Researcher: The target is the flagellar protein FliT from an unclassified Gilvimarinus, possibly just one domain of it. The site is a mostly helical surface mixing hydrophobic and charged side chains.

The target sequence is: MQEFDWRGIIEQTKEFNKRLRDNAEKGEWDRFGELSLQRDQVLHQLDCPALQTLDESESMALSAEIAALQRQNQTIQAISQRYLADIRQEHQQNRTNNRAINAYHRS

The starting design, a 77-residue minibinder, is: MDRLKLLIYLLIFPNKIIYEVLKMIDTGLSVEEILDIIIEEHKDDTASLSPEDKEILYAQWYDIISRMLGEEEEEEE

Modelled complex:
Amino acid sequence: MQEFDWRGIIEQTKEFNKRLRDNAEKGEWDRFGELSLQRDQVLHQLDCPALQTLDESESMALSAEIAALQRQNQTIQAISQRYLADIRQEHQQNRTNNRAINAYHRS
Amino acid sequence: MDRLKLLIYLLIFPNKIIYEVLKMIDTGLSVEEILDIIIEEHKDDTASLSPEDKEILYAQWYDIISRMLGEEEEEEE
Repeated sequence: MQEFDWRGIIEQTKEFNKRLRDNAEKGEWDRFGELSLQRDQVLHQLDCPALQTLDESESMALSAEIAALQRQNQTIQAISQRYLADIRQEHQQNRTNNRAINAYHRS
Repeated sequence: MDRLKLLIYLLIFPNKIIYEVLKMIDTGLSVEEILDIIIEEHKDDTASLSPEDKEILYAQWYDIISRMLGEEEEEEE
């Protein structure tokens, strides 16, 4: 009858992760958030009663694919950390500049 | 089997947490305060996990939040 297509779900997730990484690299975080919601909907399909029907071989295969996807997540996380560090440096620079400018204008 | 469910959740949440932390980074909230907000926001989504599995998941979230906020401490230079 209907089969649990976890492999198809994994392949869709890989495609989402490529697009997520691209948007993270470009700093397009609004699009990143939108894509993340779409990917989450796909991944949540794995959380279903059919998950309990996987035999040991399929469970091990799915676990291996999840581990590979986790490595993609780690790459994306590293990009976000770098982006955030750059933004903090920019904000700190702007605050310093604004205080100096305001001191000249307001005093 | 429960472990597969936990692994799936550990896979799902990192990008969500990243995006949500980015939206809160300038609020001055602590790591723990951000974690509490995120836990509450996803309470229904995680309700099916055992308390033990929730602790593992929340530890992942804490690590992500800490690393993103910990860049502030390393920014001192």

Modeller: All structures and effects on binding here are a model's predictions, not measurements. Each variant is compared with the parent sequence, the best design so far.

Researcher: Binder Leu11 sits against the target's Leu43, Ile66, Leu69 and Gln70, and binder Leu22 against its Trp29, Tyr83 and Leu84. Should I expect L11M with L22F to boost binding?

Modeller: No, expect a steep decline. No reliable pose emerges. Either hydrophobic patch may reject the new shape, but the changes cannot be separated.

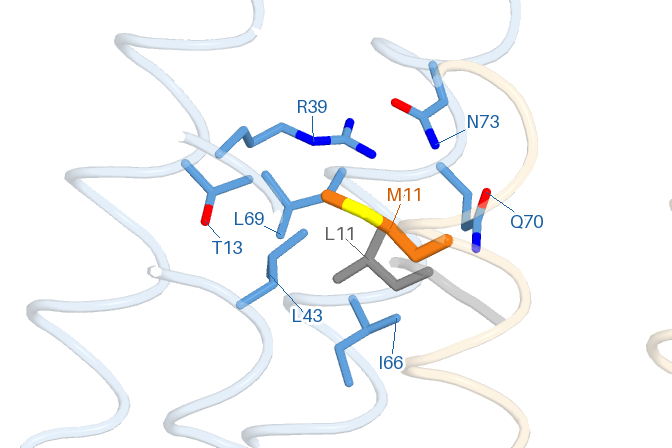
L11M near target Leu43, Ile66 and Leu69, with the old side chain gray, the new one orange and target residues blue. Throughout, dashed lines are the polar contacts of just the one model drawn; the text goes by what most predictions agree on, which may be fewer bonds.

Researcher: Binder Tyr19 rests on the target's Trp29, Phe32 and Gly33. Does Y19F reduce affinity?

Modeller: Yes, predicted affinity falls. The ring only grazes Gly33, and binder Pro14 and Ile18 lose contacts too. Removing the hydroxyl may unsettle this stretch of helix in this parent sequence.

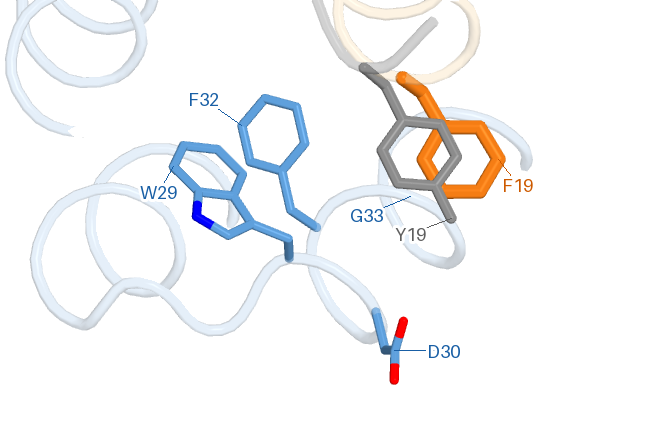
Y19F near target Trp29, Asp30, Phe32 and Gly33.

Researcher: Which way does affinity move with N15Y, where the asparagine touches target Phe32?

Modeller: It is predicted to stay put. Tyrosine adds contacts with the target's Leu20, Arg39 and Ile76 and a hydrogen bond to Asn73, but losses at binder Leu7, Ile12 and Pro14 may cancel the gain.

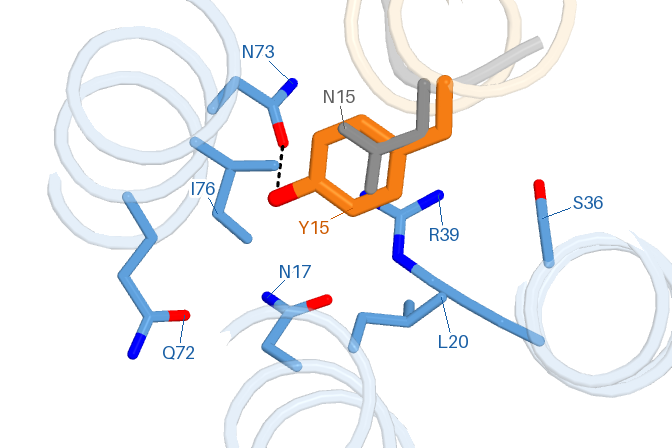
N15Y near target Leu20, Arg39, Asn73 and Ile76.

Researcher: Binder Ile12 lies against the target's Asp40, Leu43 and His44, its backbone bonded to Arg39. Would I12L make a stronger or weaker binder?

Modeller: Neither; the prediction is comparable. Leucine keeps everything except His44, and presumably offers much the same chemistry.

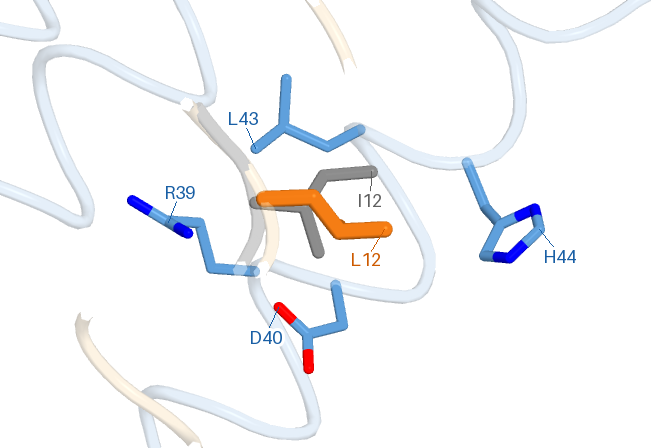
I12L near target Arg39, Asp40, Leu43 and His44.

Researcher: Binder Arg67 brushes the target's Gln77 and Gln81. Should I expect a boost from R67A?

Modeller: No, expect no change. Alanine settles against Gln81, so the long side chain probably contributes little.

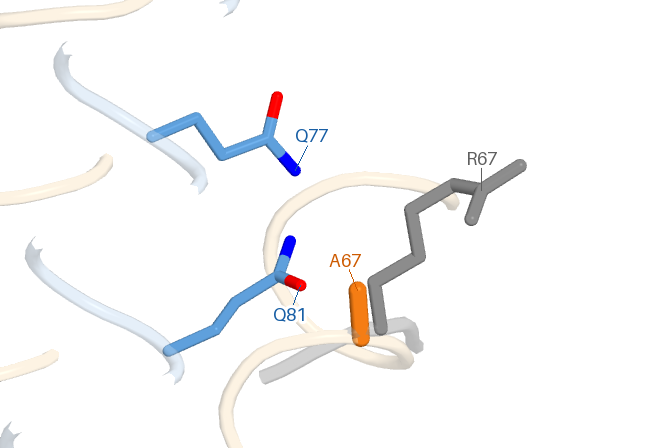
R67A near target Gln77 and Gln81.

Researcher: Binder Leu10 skims the target's Gln70 and Asn73, beside Leu11 in its hydrophobic patch. Do L10F and L11K reduce affinity?

Modeller: Yes, predicted affinity drops sharply, with no dependable pose. Burying lysine's charge is a plausible cause, though the phenylalanine may contribute.

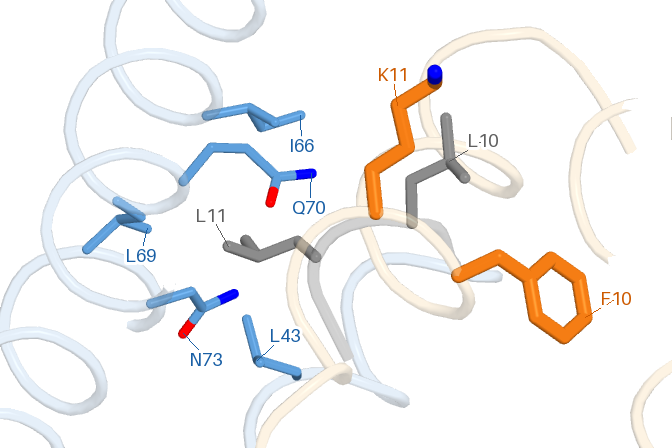
L11K and L10F, laid onto the parent's pose, near target Leu43, Ile66, Gln70 and Asn73.

Researcher: Binder Arg3 has no lasting contact, while Leu4 touches the target's Leu51 and Leu62. Where does affinity go with R3P and L4F?

Modeller: Upward, in the prediction. Phe4 also reaches the target's Ser59, Ser63 and Ile66, and binder Asp2 bonds to target Gln52. The ring may fill the hollow better, while proline, which makes no steady contact, may stiffen the loop. Both enter the parent sequence.

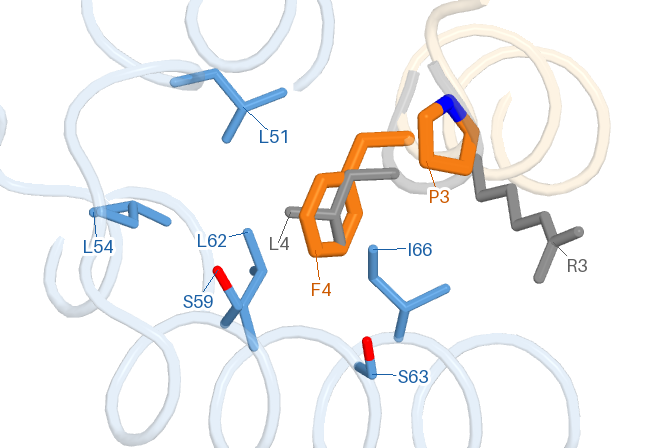
L4F and R3P with target Leu51, Ser59, Leu62, Ser63 and Ile66.

Researcher: Is the binder stronger or weaker with I12L, beside target Asp40 and Leu43, plus L22E, on the Trp29 patch?

Modeller: Much weaker, as modelled. The pose shifts, and Glu22 retains only target Leu84. Since I12L alone was neutral earlier, the likely cause is a charge placed on a hydrophobic surface.

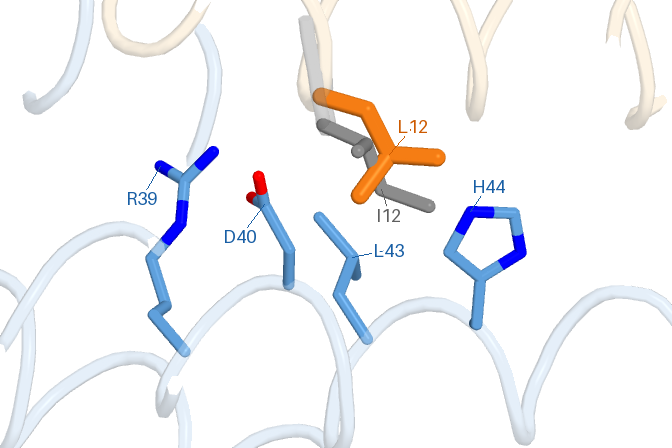
I12L near target Arg39, Asp40, Leu43 and His44.

Researcher: Binder Lys5 and Lys16 form salt bridges with the target's Asp47 and Asp40, Tyr9 grazes Asp47, and Met68 meets Leu84 and Arg88. Should K5L, Y9H, K16T and M68R boost binding?

Modeller: No, expect a large decline, with no trustworthy pose. Removing the salt bridges and putting a positive charge near target Arg88 could each hurt.

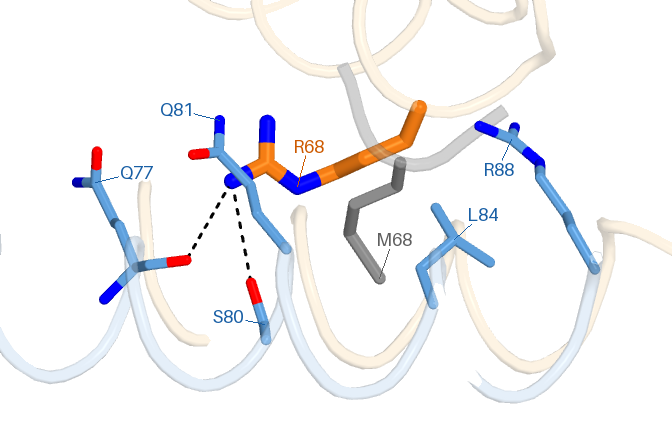
M68R near target Gln81, Leu84 and Arg88.

Researcher: Do L22V, on the target's Trp29, Tyr83 and Leu84, and R67G, now against its Gln81, reduce affinity?

Modeller: No, predicted affinity seems steady. Valine loses Tyr83 but keeps the other two, and glycine hardly reaches Gln81. A smaller hydrophobic residue apparently suffices at position 22.

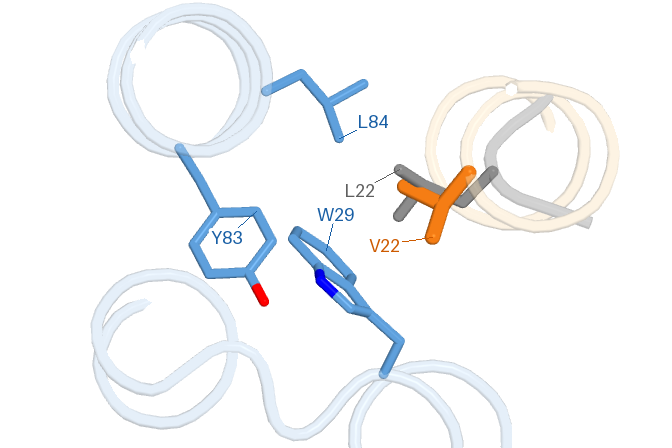
L22V near target Trp29, Tyr83 and Leu84.

Researcher: Binder Phe4 contacts target Leu51 and Leu62, Ile8 contacts Leu46 and Asp47, Leu11 contacts Leu43 and Ile66, and Arg67 contacts Gln81. Which way does affinity move with F4R, I8Q, L11D and R67A?

Modeller: Far downward, the model predicts, and the binder docks differently. Arg4 pairs with target Asp47, Gln8 finds no stable partner, and Asp11 lands near the like charge of target Asp40. Making this hydrophobic face polar probably removes its anchors.

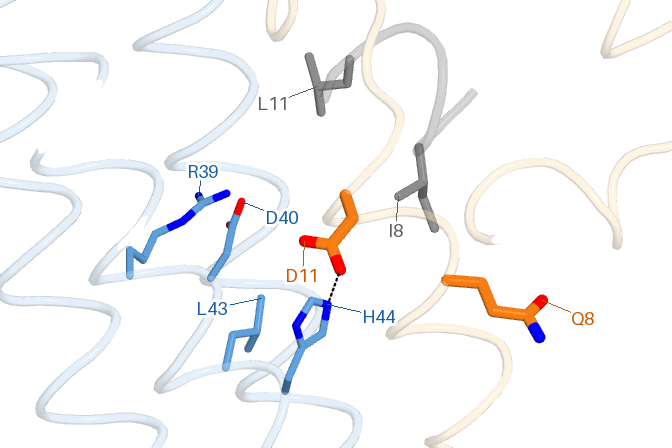
L11D and I8Q, with the parent superimposed on the variant's pose, near target Arg39, Asp40, Leu43 and His44.

Researcher: Binder Ile12 and Leu22 hold their usual patches, Leu69 grazes target Arg88, and Glu72 currently has no steady partner. Would I12A, L22P, L69P and E72D make it stronger or weaker?

Modeller: Much weaker, by prediction. Ala12 loses the target's Asp40 and Leu43, and Pro22 loses its Trp29 and Tyr83. The prolines may also distort their helices, so no single cause stands out.

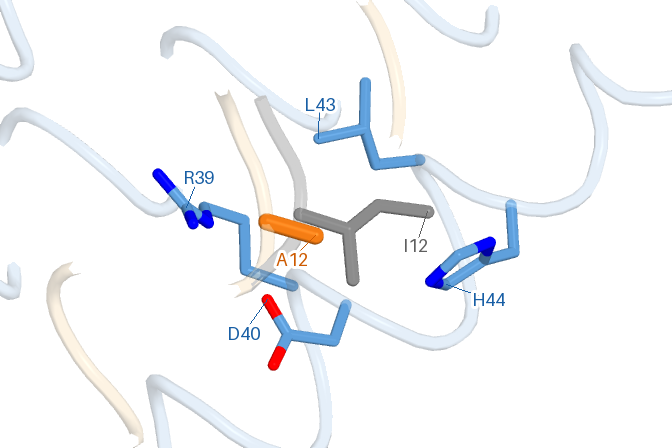
I12A near target Arg39, Asp40, Leu43 and His44.

Researcher: Should I expect a boost from I12R, replacing the isoleucine against the target's Asp40, Leu43 and His44?

Modeller: Yes, a large boost is predicted. Arginine keeps that packing and adds a salt bridge to Asp40 and a hydrogen bond to His44. Its long stem probably serves as isoleucine did, while its charged tip suits the acidic neighbour. It joins the parent sequence.

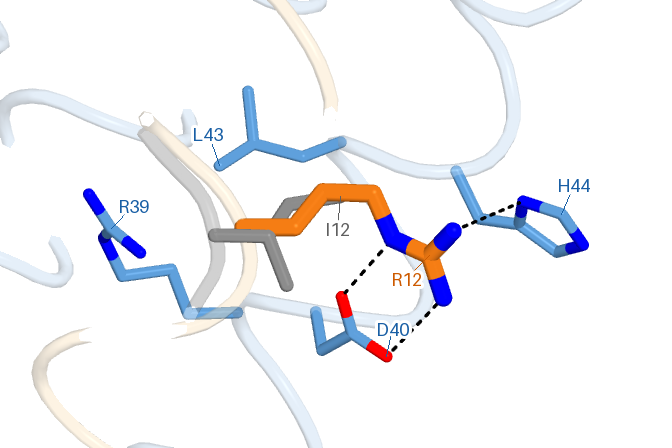
I12R near target Arg39, Asp40, Leu43 and His44.

Researcher: Does R12S, at that salt bridge, reduce affinity when combined with I25M, where isoleucine touches target Leu84?

Modeller: Yes, modelled affinity falls greatly. Serine still bonds to target His44 but loses the salt bridge and the contact with Leu43. Met25 keeps Leu84, so position 12 is the likelier cause.

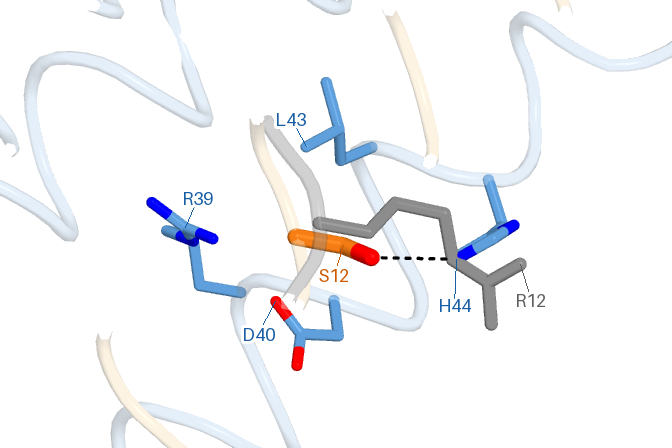
R12S near target Arg39, Asp40, Leu43 and His44.

Researcher: Binder Phe4 fills its hollow, Lys16 pairs with target Asp40, Ile18 touches Phe32, Ile76 and Gln77, and Ile25 touches Leu84. Where do F4Y, K16F, I18K and I25M take affinity?

Modeller: Steeply downward, in the prediction. Tyr4 largely keeps its place and bonds to the backbone of target Ser59. However, Phe16 cannot form the salt bridge, Lys18 keeps only target Gln77, and Met25 loosens. These losses may add up.

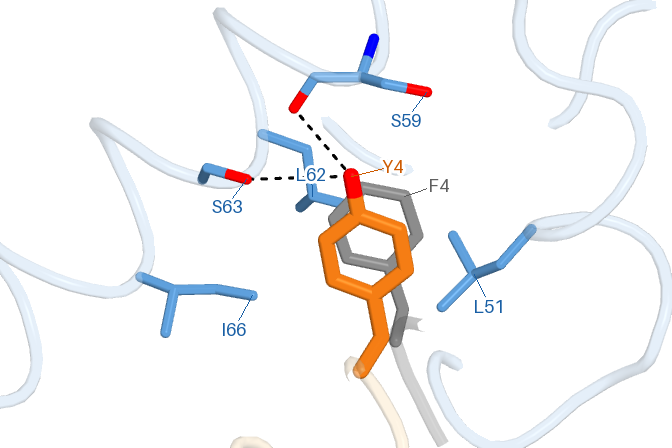
F4Y near target Leu51, Ser59, Leu62 and Ile66.

Researcher: Binder Arg12 and Lys16 both pair with target Asp40, binder Asp45 sits near that same negative charge, and Phe4 lies on target Leu51 and Leu62. Is a variant with F4E, R12Y, K16M and D45S stronger or weaker?

Modeller: It is computed to be much weaker. Glu4 loses steady contact and both salt bridges vanish, probably outweighing any repulsion relieved by Ser45.

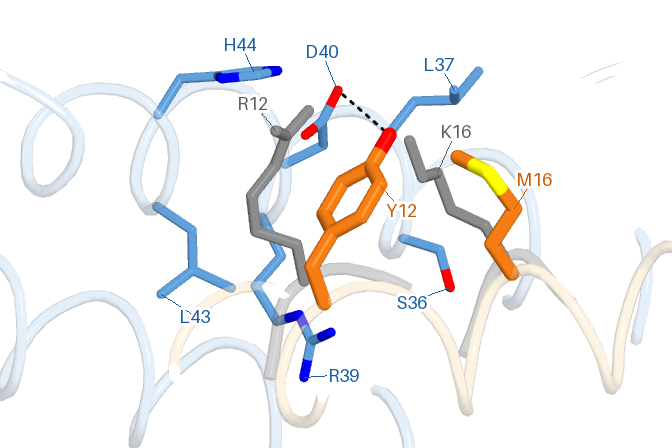
R12Y and K16M near target Leu37, Arg39, Asp40 and Leu43.

Researcher: Binder Tyr19 now also bonds to target Asp30, and the backbone of binder Leu69 bonds to target Arg88. Should Y19F with L69K boost binding?

Modeller: No, expect no change. Phe19 loses that bond but stays on the target's Trp29, Phe32 and Gly33, and Lys69 keeps the backbone bond. Ring packing may matter more than the hydroxyl, although the contacts do not explain why it survives here and slipped earlier.

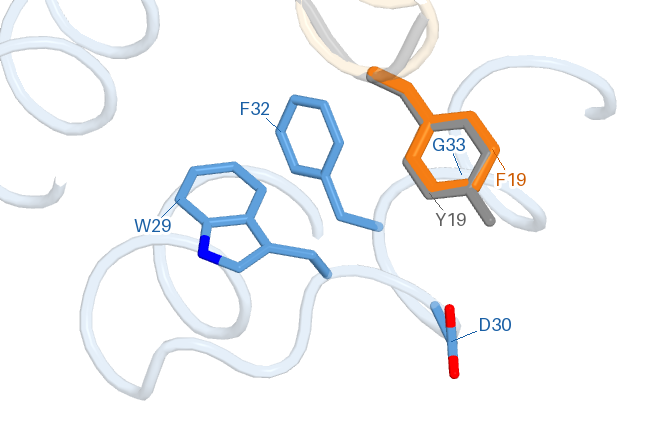
Y19F near target Trp29, Asp30, Phe32 and Gly33.

Researcher: Binder Asp2 grazes target Gln52, Asn15 touches Phe32, Leu22 covers the Trp29 patch, and Ile64 skims Gln77. Do D2N, N15T, L22I and I64S reduce affinity?

Modeller: No, predicted affinity increases. Thr15 nestles among the target's Leu20, Phe32 and Ile76 and bonds to Ser36 and Arg39, plausibly suiting a pocket of mixed character. Asn2 bonds to the target backbone at Leu46 and Cys48, Ser64 bonds to Gln77, and Ile22 preserves its patch. All four are kept, and none can be credited alone.

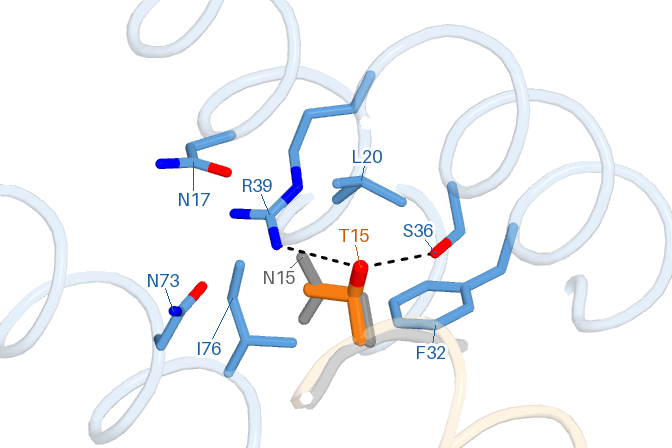
N15T near target Leu20, Phe32, Ser36, Arg39 and Ile76.

Researcher: Which design is best overall?

Modeller: That one, combining D2N, R3P, L4F, I12R, N15T, L22I and I64S. It is predicted to bind far better than the start, with a confidently modelled interface.

Its sequence is: MNPFKLLIYLLRFPTKIIYEVIKMIDTGLSVEEILDIIIEEHKDDTASLSPEDKEILYAQWYDSISRMLGEEEEEEE

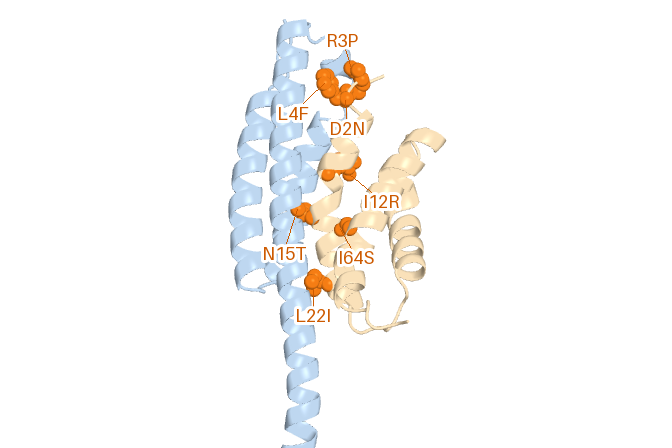
The final complex, with the target pale blue, the binder pale orange and side chains that differ from the start as orange spheres.

Researcher: What does this target want from a binder?

Modeller: The predictions favor a hydrophobic stripe along the binder's first helix and the loop before it: phenylalanine at 4, aliphatic side chains at 8, 11, 18 and 22, and an aromatic ring at 19. Beside it, they favor positive charges facing the target's acids, most clearly Arg12 at Asp40, along with Lys16 there and Lys5 at Asp47. Small hydrogen-bonding residues fit at 2, 15 and 64, though that evidence comes from one combined variant, and position 67 is tolerant. The predictions disfavor charges in the hydrophobic stripe, prolines within helices, and giving up the salt bridges to target Asp40.